# An antibody Fv against a Sphingobacterium DUF4783 protein

The binder covers a patch of the Sphingobacterium DUF4783 domain-containing protein that spans strand, helix and loop. The strands offer backbone groups for hydrogen bonding, the helical part mixes hydrophobic and charged side chains, and the loop presents a threonine and a serine. All structures and binding outcomes here are computed, not measured.

Target: MGKILYVLIFILSVFDPSNFREIDKMIGNALRNGDAKELSKFFTSSVKISIHRNVQIASKYQAELIVSEYLSENKLSEIKISRLNESQPNHLVVYNAKTHNKPIRILIKTVKLKESEFISEFRVE

Starting Fv: VH: QVQLVQSGAEVKKPGASVKVSCKASGYTFTDSAINWMRQAPGQGLEWMGWINVEPELPTYADKFQGRVTFTLDTSISTAYMELSRLRSDDTAVYYCARTDLKKISLALDYWGQGTLVTVSS VL: DVVMTQSPLSLPVTLGQPASISCRSSQSLVGYLNSNQLHWYLQKPGQSPQLLIYLASNRFSGVPDRFSGSGSGTDFTLKISRVEAEDVGVYYCMQTLNGPFTFGQGTKLEIK

A model of the two together, with the target as the first chain:
């Protein structure tokens, strides 16, 4: 009886990404692979890039180059999605990771445009 | 060969709205964003915002938020700027200009010829 | 907002002589990939602006090589090595580092 309820809760809470959308998982996989080209498929035409303290508005293609350079120099490991307090209509997801044996956070803001989700901000802290 | 052609001059009364068109040719419209600027008589240039063509996403300068709307008709490669609740200090030449989103620069590389909007009582 | 300040605002020049226009920003314009997000435009009398220089120092297609841009961070310069009659107009610098994108006040170049 408790095992059946645990299995149902486990299926609904662990394997059901109700708090983490398909795009959030796809972004996480791209980060794990260091794949800025895959990430760029989700960029808006202008993306706010903030790596450490520097901030810039970048075109989609410029953002791909910026993120590609960052990921090539800062390979990520131990990526874990953390839960955030979401503000509608925007979603902010945190990817906790390590690079050079130090913890970092990658914050991804997405916006919903009609029926599609797009990355509007890429931030590293 | 890149060309942006704007609609003709407009005369409006305070409180009205104006809609300016900007028709693009000579390039792949969906690879671009269209910027909107204005220039009051004898004054400098002021950026009003831009609209990404694909996906369609407008961004407005805070000063114009709530009064300006950017739209597109991609079937005819045309961008539109509508400014509402016009005031006499909205009298200006309005320009559209392209940003090529396949470049590493957000420079405004090609400009429309400008559209004079006169707001007078 | 990033404030862009041009100097001088009026620039009378003798034909064939050099000209120099300064643009200063209220914050650094150095973007990622070591690129300065600063552009120069010329608005000839009765015309719309045209791009001269992008990313501080790159000439746009078709721009004569007498135009050059330099500078980094907060201080930028547009130079014309030998002014020609067709160079008359108002010159603007523009930043695209942060929204809203902003222009300098303009520098009116006139022939003496």
């Amino acid at each position: 009886m408790g095992k059946i309820l645990y299995v149902l809760i486990f299926i609904l809470s662990v394997f059901d990404p109700s708090n983490f959308r398909e795009i959030d998982k796809m972004i996480g996989n791209a980060l794990r692979n260091g794949d800025a080209k895959e990430l760029s498929k989700f960029f808006t035409s202008s993306v706010k890039i903030s790596i450490h303290r520097n901030v810039q508005i970048a075109s989609k293609y410029q953002a791909e180059l910026i993120v590609s350079e960052y990921l090539s120099e800062n390979k990520l490991s131990e990526i874990k999605i953390s839960r955030l307090n979401e503000s509608q209509p925007n979603h902010l997801v945190v990817y906790n990771a390590k690079t050079h044996n130090k913890p970092i956070r990658i914050l991804i803001k997405t916006v919903k445009l009609k029926e599609s989700e797009f990355i509007s901000e890429f931030r590293v802290e | 060969q890149v060309q942006l052609v704007q609609s003709g001059a407009e005369v409006k009364k305070p409180g009205a709205s104006v809609k300016v068109s900007c028709k693009a040719s000579g390039y792949t419209f969906t690879d671009s964003a269209i910027n909107w600027m204005r220039q009051a008589p004898g004054q400098g240039l002021e950026w009003m915002g831009w609209i990404n063509v694909e996906p369609e996403l407008p961004t407005y300068a805070d000063k114009f938020q709530g009064r300006v709307t950017f739209t597109l008709d991609t079937s005819i490669s045309t961008a539109y700027m509508e400014l509402s609740r016009l005031r006499s200090d909205d009298t200006a030449v309005y320009y559209c200009a392209r940003t090529d989103l396949k470049k590493i620069s957000l420079a405004l590389d090609y400009w429309g010829q400008g559209t004079l909007v006169t707001v007078s009582s | 907002d990033v404030v862009m300040t041009q100097s001088p605002l009026s620039l009378p020049v003798t034909l064939g002589q050099p000209a120099s226009i300064s643009c200063r920003s209220s914050q650094s314009l150095v973007g990622y990939l070591n690129s300065n997000q600063l552009h120069w435009y010329l608005q000839k009398p009765g015309q719309s602006p045209q791009l001269l220089i992008y990313l501080a120092s790159n000439r746009f297609s078709g721009v004569p090589d007498r135009f050059s841009g330099s500078g980094s961070g907060t201080d930028f310069t547009l130079k014309i090595s030998r002014v020609e009659a067709e160079d008359v107009g108002v010159y603007y610098c523009m930043q695209t580092l942060n929204g809203p994108f902003t222009f300098g006040q303009g520098t009116k170049l006139e022939i003496k």

Binder residues carry H: for the heavy chain or L: for the light chain, and target residues have no prefix. Numbering runs sequentially along each chain, without an antibody scheme. Each variant is made from the best design so far, called the reference, and compared with it.

## H:Pro55 to Asp

True or false: the H:Pro55 to Asp variant would outperform the starting design. True, it is predicted to bind better.

In CDR-H2, proline rests against Leu113 and Phe118. Aspartate keeps Leu113 and hydrogen-bonds to both the backbone and side chain of Ser45. These bonds probably outweigh the packing lost here and at H:Leu57 and H:Leu106. This variant becomes the reference.

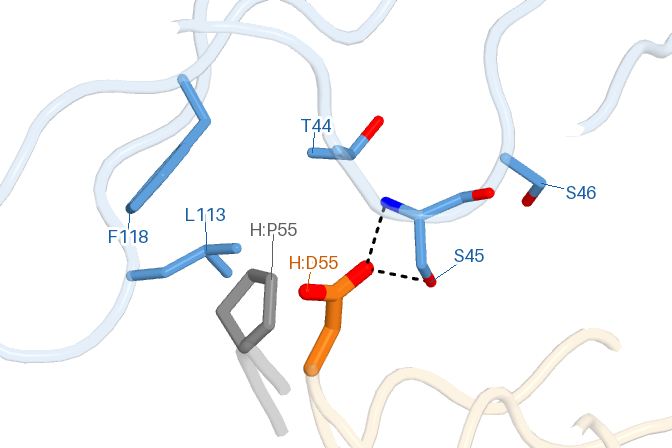
H:Pro55 to Asp, with the old side chain gray, the new one orange, and target residues including Ser45, Leu113 and Phe118 blue. Only one of the repeated predictions is pictured each time, with dashes for its possible hydrogen bonds; a bond that most other predictions lack is treated as absent in the text.

## H:Asp55 to Tyr

Does H:Asp55 to Tyr bring about stronger predicted binding than the reference has? No, predicted binding weakens sharply.

The variant has no reliable placement on the target, so its contacts are unknown. A bulky ring plausibly cannot reproduce the short aspartate's bonds to Ser45.

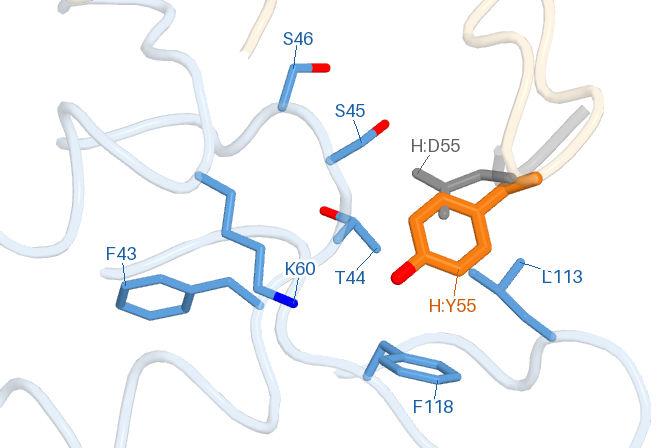
H:Asp55 to Tyr, laid onto the earlier design's pose near Thr44, Ser45 and Leu113.

## L:Tyr32 to Arg

True or false: L:Tyr32 to Arg is predicted to strengthen binding. False; computed binding gets far weaker.

This CDR-L1 tyrosine lies against Ile49, Ile51, Asn54, Gln56 and Ile66 and hydrogen-bonds to the target backbone. With arginine, no dependable pose emerges. A flexible, charged side chain is probably ill suited to a site so rich in isoleucine.

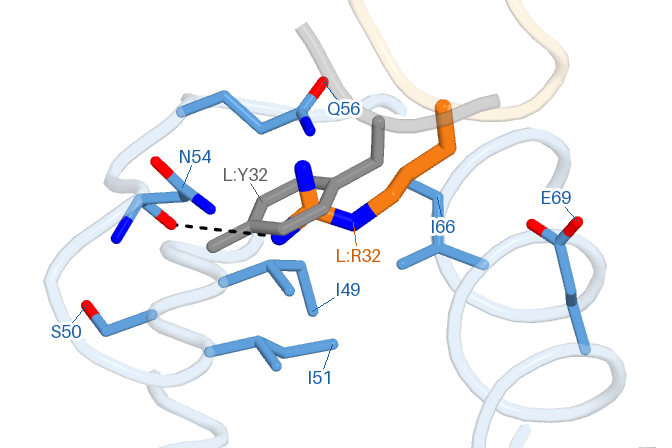
L:Tyr32 to Arg, with Ile49, Ile51, Asn54 and Ile66.

## L:Gly31 to Thr

Does L:Gly31 to Thr improve complementarity at the interface? Yes, modelled binding improves greatly.

Glycine only grazes Gln56, whereas threonine packs against it. The backbones of its CDR-L1 neighbours, L:Val30 and L:Tyr32, gain hydrogen bonds to Asn54. The tyrosine also reaches Glu69, giving up Ile49 and its bond to Ile51. Threonine may both add contact and steady a flexible loop. The mutation joins H:Asp55 in the reference.

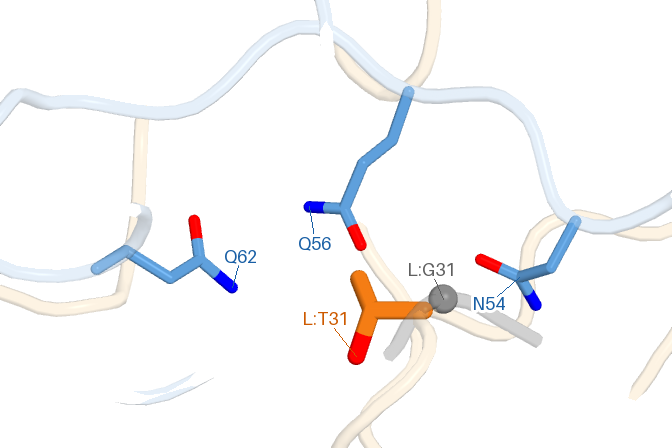
L:Gly31 to Thr, with Asn54, Gln56 and Gln62.

## H:Asp55 to Trp

Is the H:Asp55 to Trp variant expected to bind less well than the reference? Yes, much weaker binding is predicted.

Tryptophan lies against Thr44, Leu113 and Phe118 but makes neither hydrogen bond to Ser45. As with proline, nonpolar contact appears a poor substitute for those bonds.

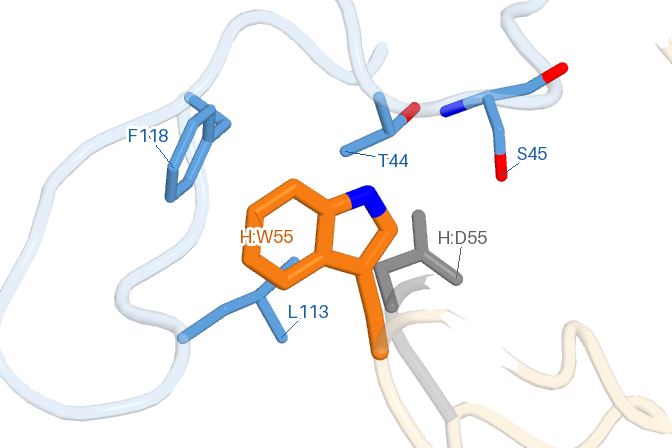
H:Asp55 to Trp, with Thr44, Ser45, Leu113 and Phe118.

## L:Thr31 to Val

Is modelled binding enhanced by L:Thr31 to Val? No, it is predicted to diminish.

Valine has nearly threonine's shape, with a methyl replacing the hydroxyl. Yet it only brushes Asn54, Val55 and Gln56, and the neighbouring backbone bonds to Asn54 disappear. This suggests that the hydroxyl helps position the loop, and that branching alone is insufficient.

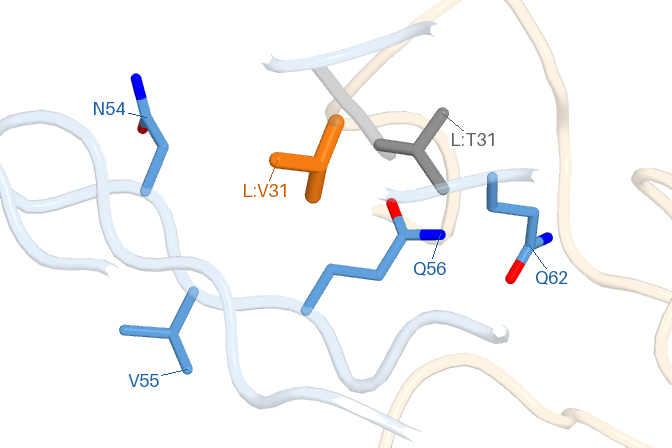
L:Thr31 to Val, with Asn54, Val55 and Gln56.

## H:Leu57 to Asn

True or false: the H:Leu57 to Asn variant would outperform the reference. False, the two are predicted to roughly tie.

In the reference, this CDR-H2 leucine skims Thr44 and Leu113. Asparagine settles against Leu113 and the H:Glu54 backbone gains a hydrogen bond to Lys114, but H:Asn52 loses one to Ser45. The changes may cancel, and leucine stays.

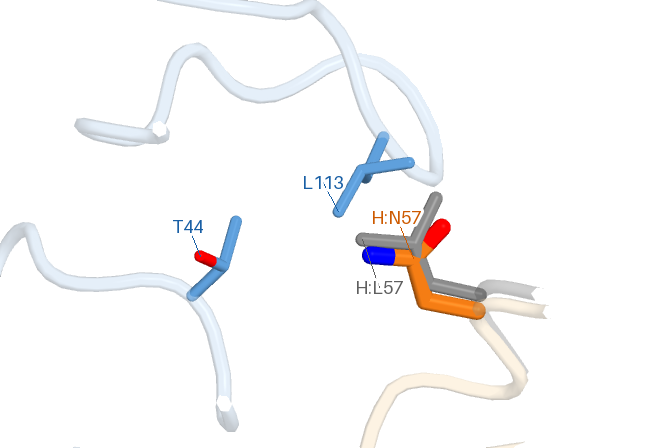
H:Leu57 to Asn, with Thr44 and Leu113.

## L:Leu33 to Met

Does L:Leu33 to Met bring about stronger predicted binding? No; computed binding about matches the reference.

From CDR-L1, leucine meets the helical residues Leu65, Ile66 and Glu69. Methionine loses Leu65 but keeps the others, so a similar hydrophobic side chain seems adequate. Leucine is retained.

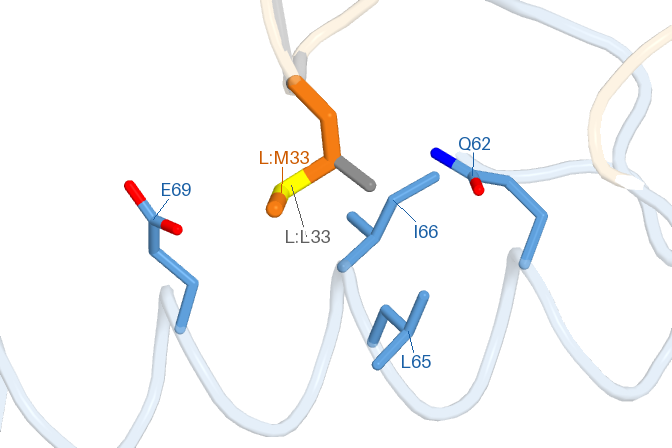
L:Leu33 to Met, with Leu65, Ile66 and Glu69.

## H:Lys103 to Trp

True or false: H:Lys103 to Trp is expected to strengthen binding. False; predicted binding is essentially unchanged.

This CDR-H3 lysine makes only glancing contact with Ser59 and Tyr61, as tryptophan does with Ser59 and Gln62. So little engagement probably explains why charge and size can change freely. Lysine remains.

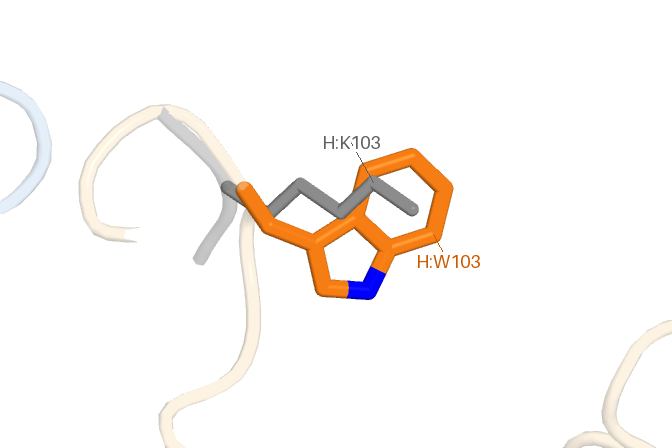
H:Lys103 to Trp, with no target residue close enough to draw.

## L:Tyr32 to Trp

Does L:Tyr32 to Trp improve the fit to the target? No, modelled binding worsens.

Tryptophan keeps Ile51, Ile66, Tyr70 and the backbone bond to Gln56, but loses Asn54 and Glu69. L:Val30 also loses its bond to Asn54. The larger ring may displace the loop, and new contacts between H:Lys102 and Tyr61 evidently do not compensate.

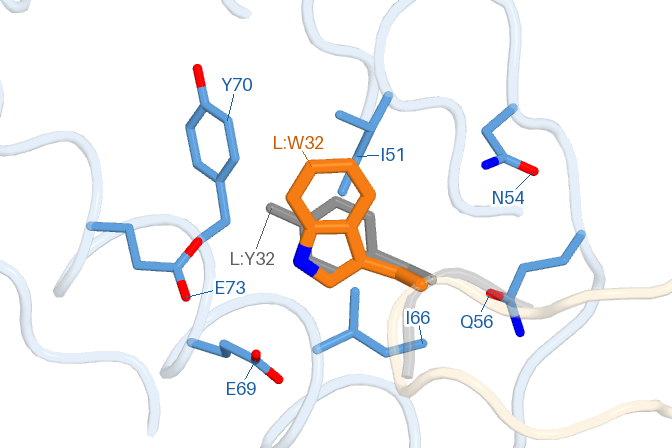
L:Tyr32 to Trp, with Ile51, Asn54, Ile66 and Tyr70.

## L:Asn98 to Gln

Is the L:Asn98 to Gln variant predicted to bind less well? No, comparable binding is expected.

In CDR-L3, asparagine hydrogen-bonds to the Val55 backbone. The longer glutamine leans on Val55 instead, while L:Tyr32 gains a bond to Glu73. The exchange appears even, and asparagine is kept.

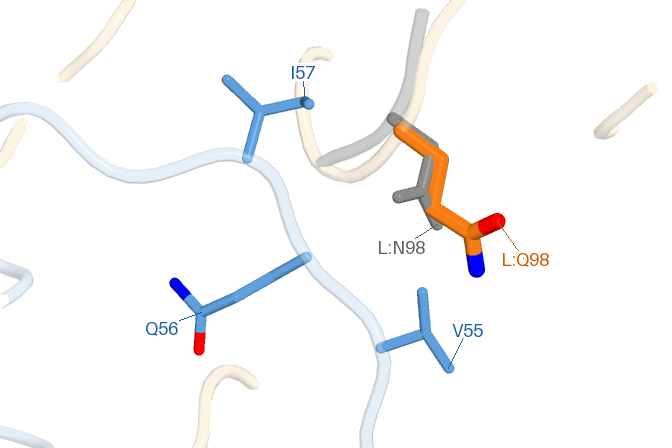
L:Asn98 to Gln, with Val55, Gln56 and Ile57.

## L:Thr96 to Tyr

Is predicted binding enhanced by L:Thr96 to Tyr? No, computed binding is diminished.

This CDR-L3 threonine hardly reaches Ile57, and tyrosine finds no consistent target contact. Elsewhere, L:Tyr32 trades packing on Asn54 for a bond to Glu73, and H:Leu106 meets Gln62. The ring may disturb nearby loops, but the contacts give no clear explanation.

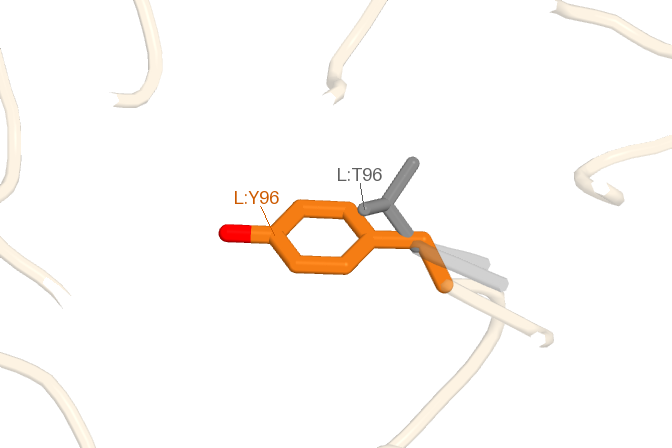
L:Thr96 to Tyr, with no target residue near enough to show.

## H:Ile104 to Val

True or false: the H:Ile104 to Val variant would outperform the reference. False, their predicted binding is about level.

In CDR-H3, isoleucine rests on Tyr61, while the smaller valine rests on Gln62. One helical contact seems as useful as the other, and the reference is unchanged.

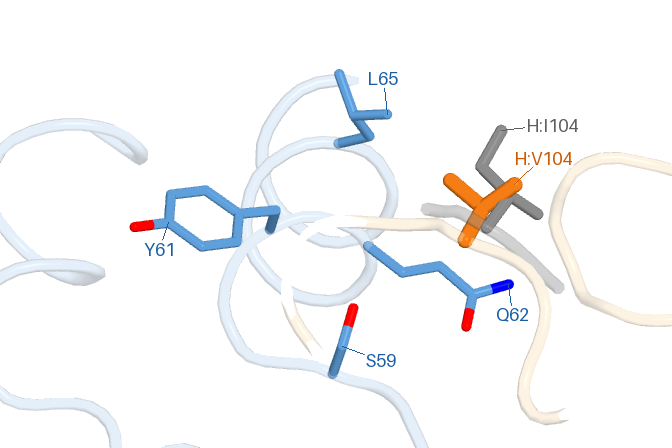
H:Ile104 to Val, with Tyr61 and Gln62.

## L:Leu97 to Ser

Does L:Leu97 to Ser bring about stronger computed binding? No, modelled binding weakens.

This CDR-L3 leucine covers Gln56 and makes a backbone-to-backbone hydrogen bond with Ile57. Serine preserves the bond but loses the packing, which suggests that the side chain matters too. Packing of H:Trp50 on Ile57 and L:Tyr32 on Asn54 also goes.

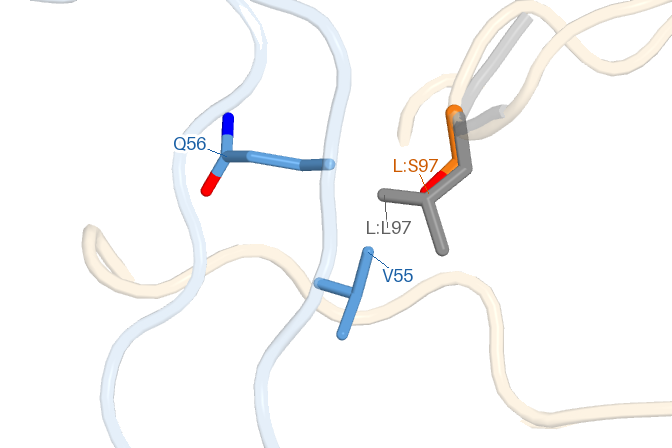
L:Leu97 to Ser, with Val55 and Gln56.

## H:Ile104 to Pro

True or false: H:Ile104 to Pro is expected to strengthen binding. True, predicted binding improves.

Proline gives up Tyr61 and scarcely meets Gln62, while a salt bridge appears between H:Glu54 and Lys60. The benefit is probably indirect: proline restricts the backbone more than isoleucine or valine and may change how the heavy chain sits. The mutation is carried into the reference.

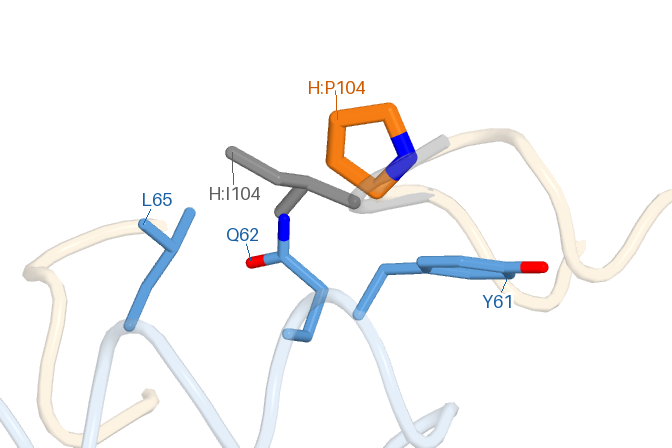
H:Ile104 to Pro, with Tyr61, Gln62 and Leu65.

## L:Leu97 to Phe

Does L:Leu97 to Phe improve complementarity? No, computed binding worsens.

Phenylalanine keeps Gln56 and the Ile57 bond and adds Val55, while H:Asn52 gains contact with Ser45. However, L:Tyr32 leaves Asn54 as it bonds to Glu73. Serine here also costs that Asn54 packing, so leucine may be the size that best supports CDR-L1.

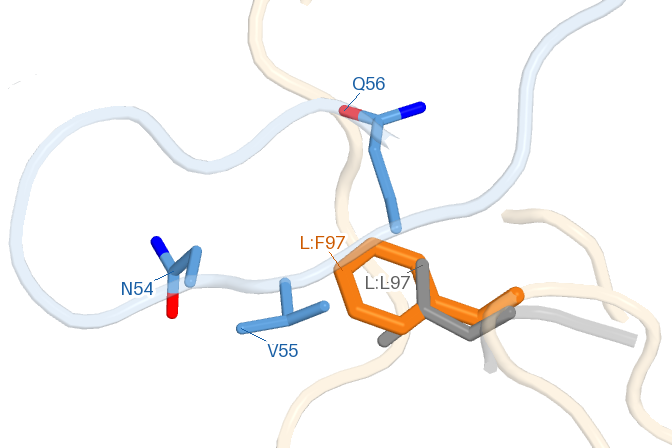
L:Leu97 to Phe, with Asn54, Val55 and Gln56.

## What this target wants from a binder

The best design combines H:Pro55 to Asp, L:Gly31 to Thr and H:Ile104 to Pro. Its modelled interface is confident, and it is predicted to bind far better than the start.

Its sequence: VH: QVQLVQSGAEVKKPGASVKVSCKASGYTFTDSAINWMRQAPGQGLEWMGWINVEDELPTYADKFQGRVTFTLDTSISTAYMELSRLRSDDTAVYYCARTDLKKPSLALDYWGQGTLVTVSS VL: DVVMTQSPLSLPVTLGQPASISCRSSQSLVTYLNSNQLHWYLQKPGQSPQLLIYLASNRFSGVPDRFSGSGSGTDFTLKISRVEAEDVGVYYCMQTLNGPFTFGQGTKLEIK

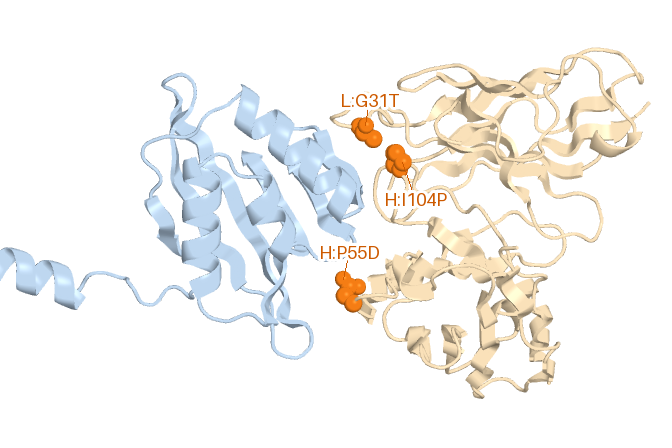
The whole complex, with the target pale blue, the binder pale orange, and side chains that differ from the start as orange spheres.

On the light chain, the predictions favor tyrosine at L:32, between Ile51 and Ile66, with threonine at L:31 and leucine at L:97 against Gln56. Leucine or methionine serves at L:33. On the heavy chain, they favor aspartate at H:55, bonded to Ser45, and proline at H:104, probably for loop shape. H:57, H:103 and L:98 each tolerate the one alternative tried.

The predictions disfavor aromatic rings at H:55, L:96 and L:97, arginine or tryptophan at L:32, glycine or valine at L:31, and serine at L:97. Several of the poorer variants loosen the contact between CDR-L1 and Asn54, so preserving it appears more useful than adding bulk.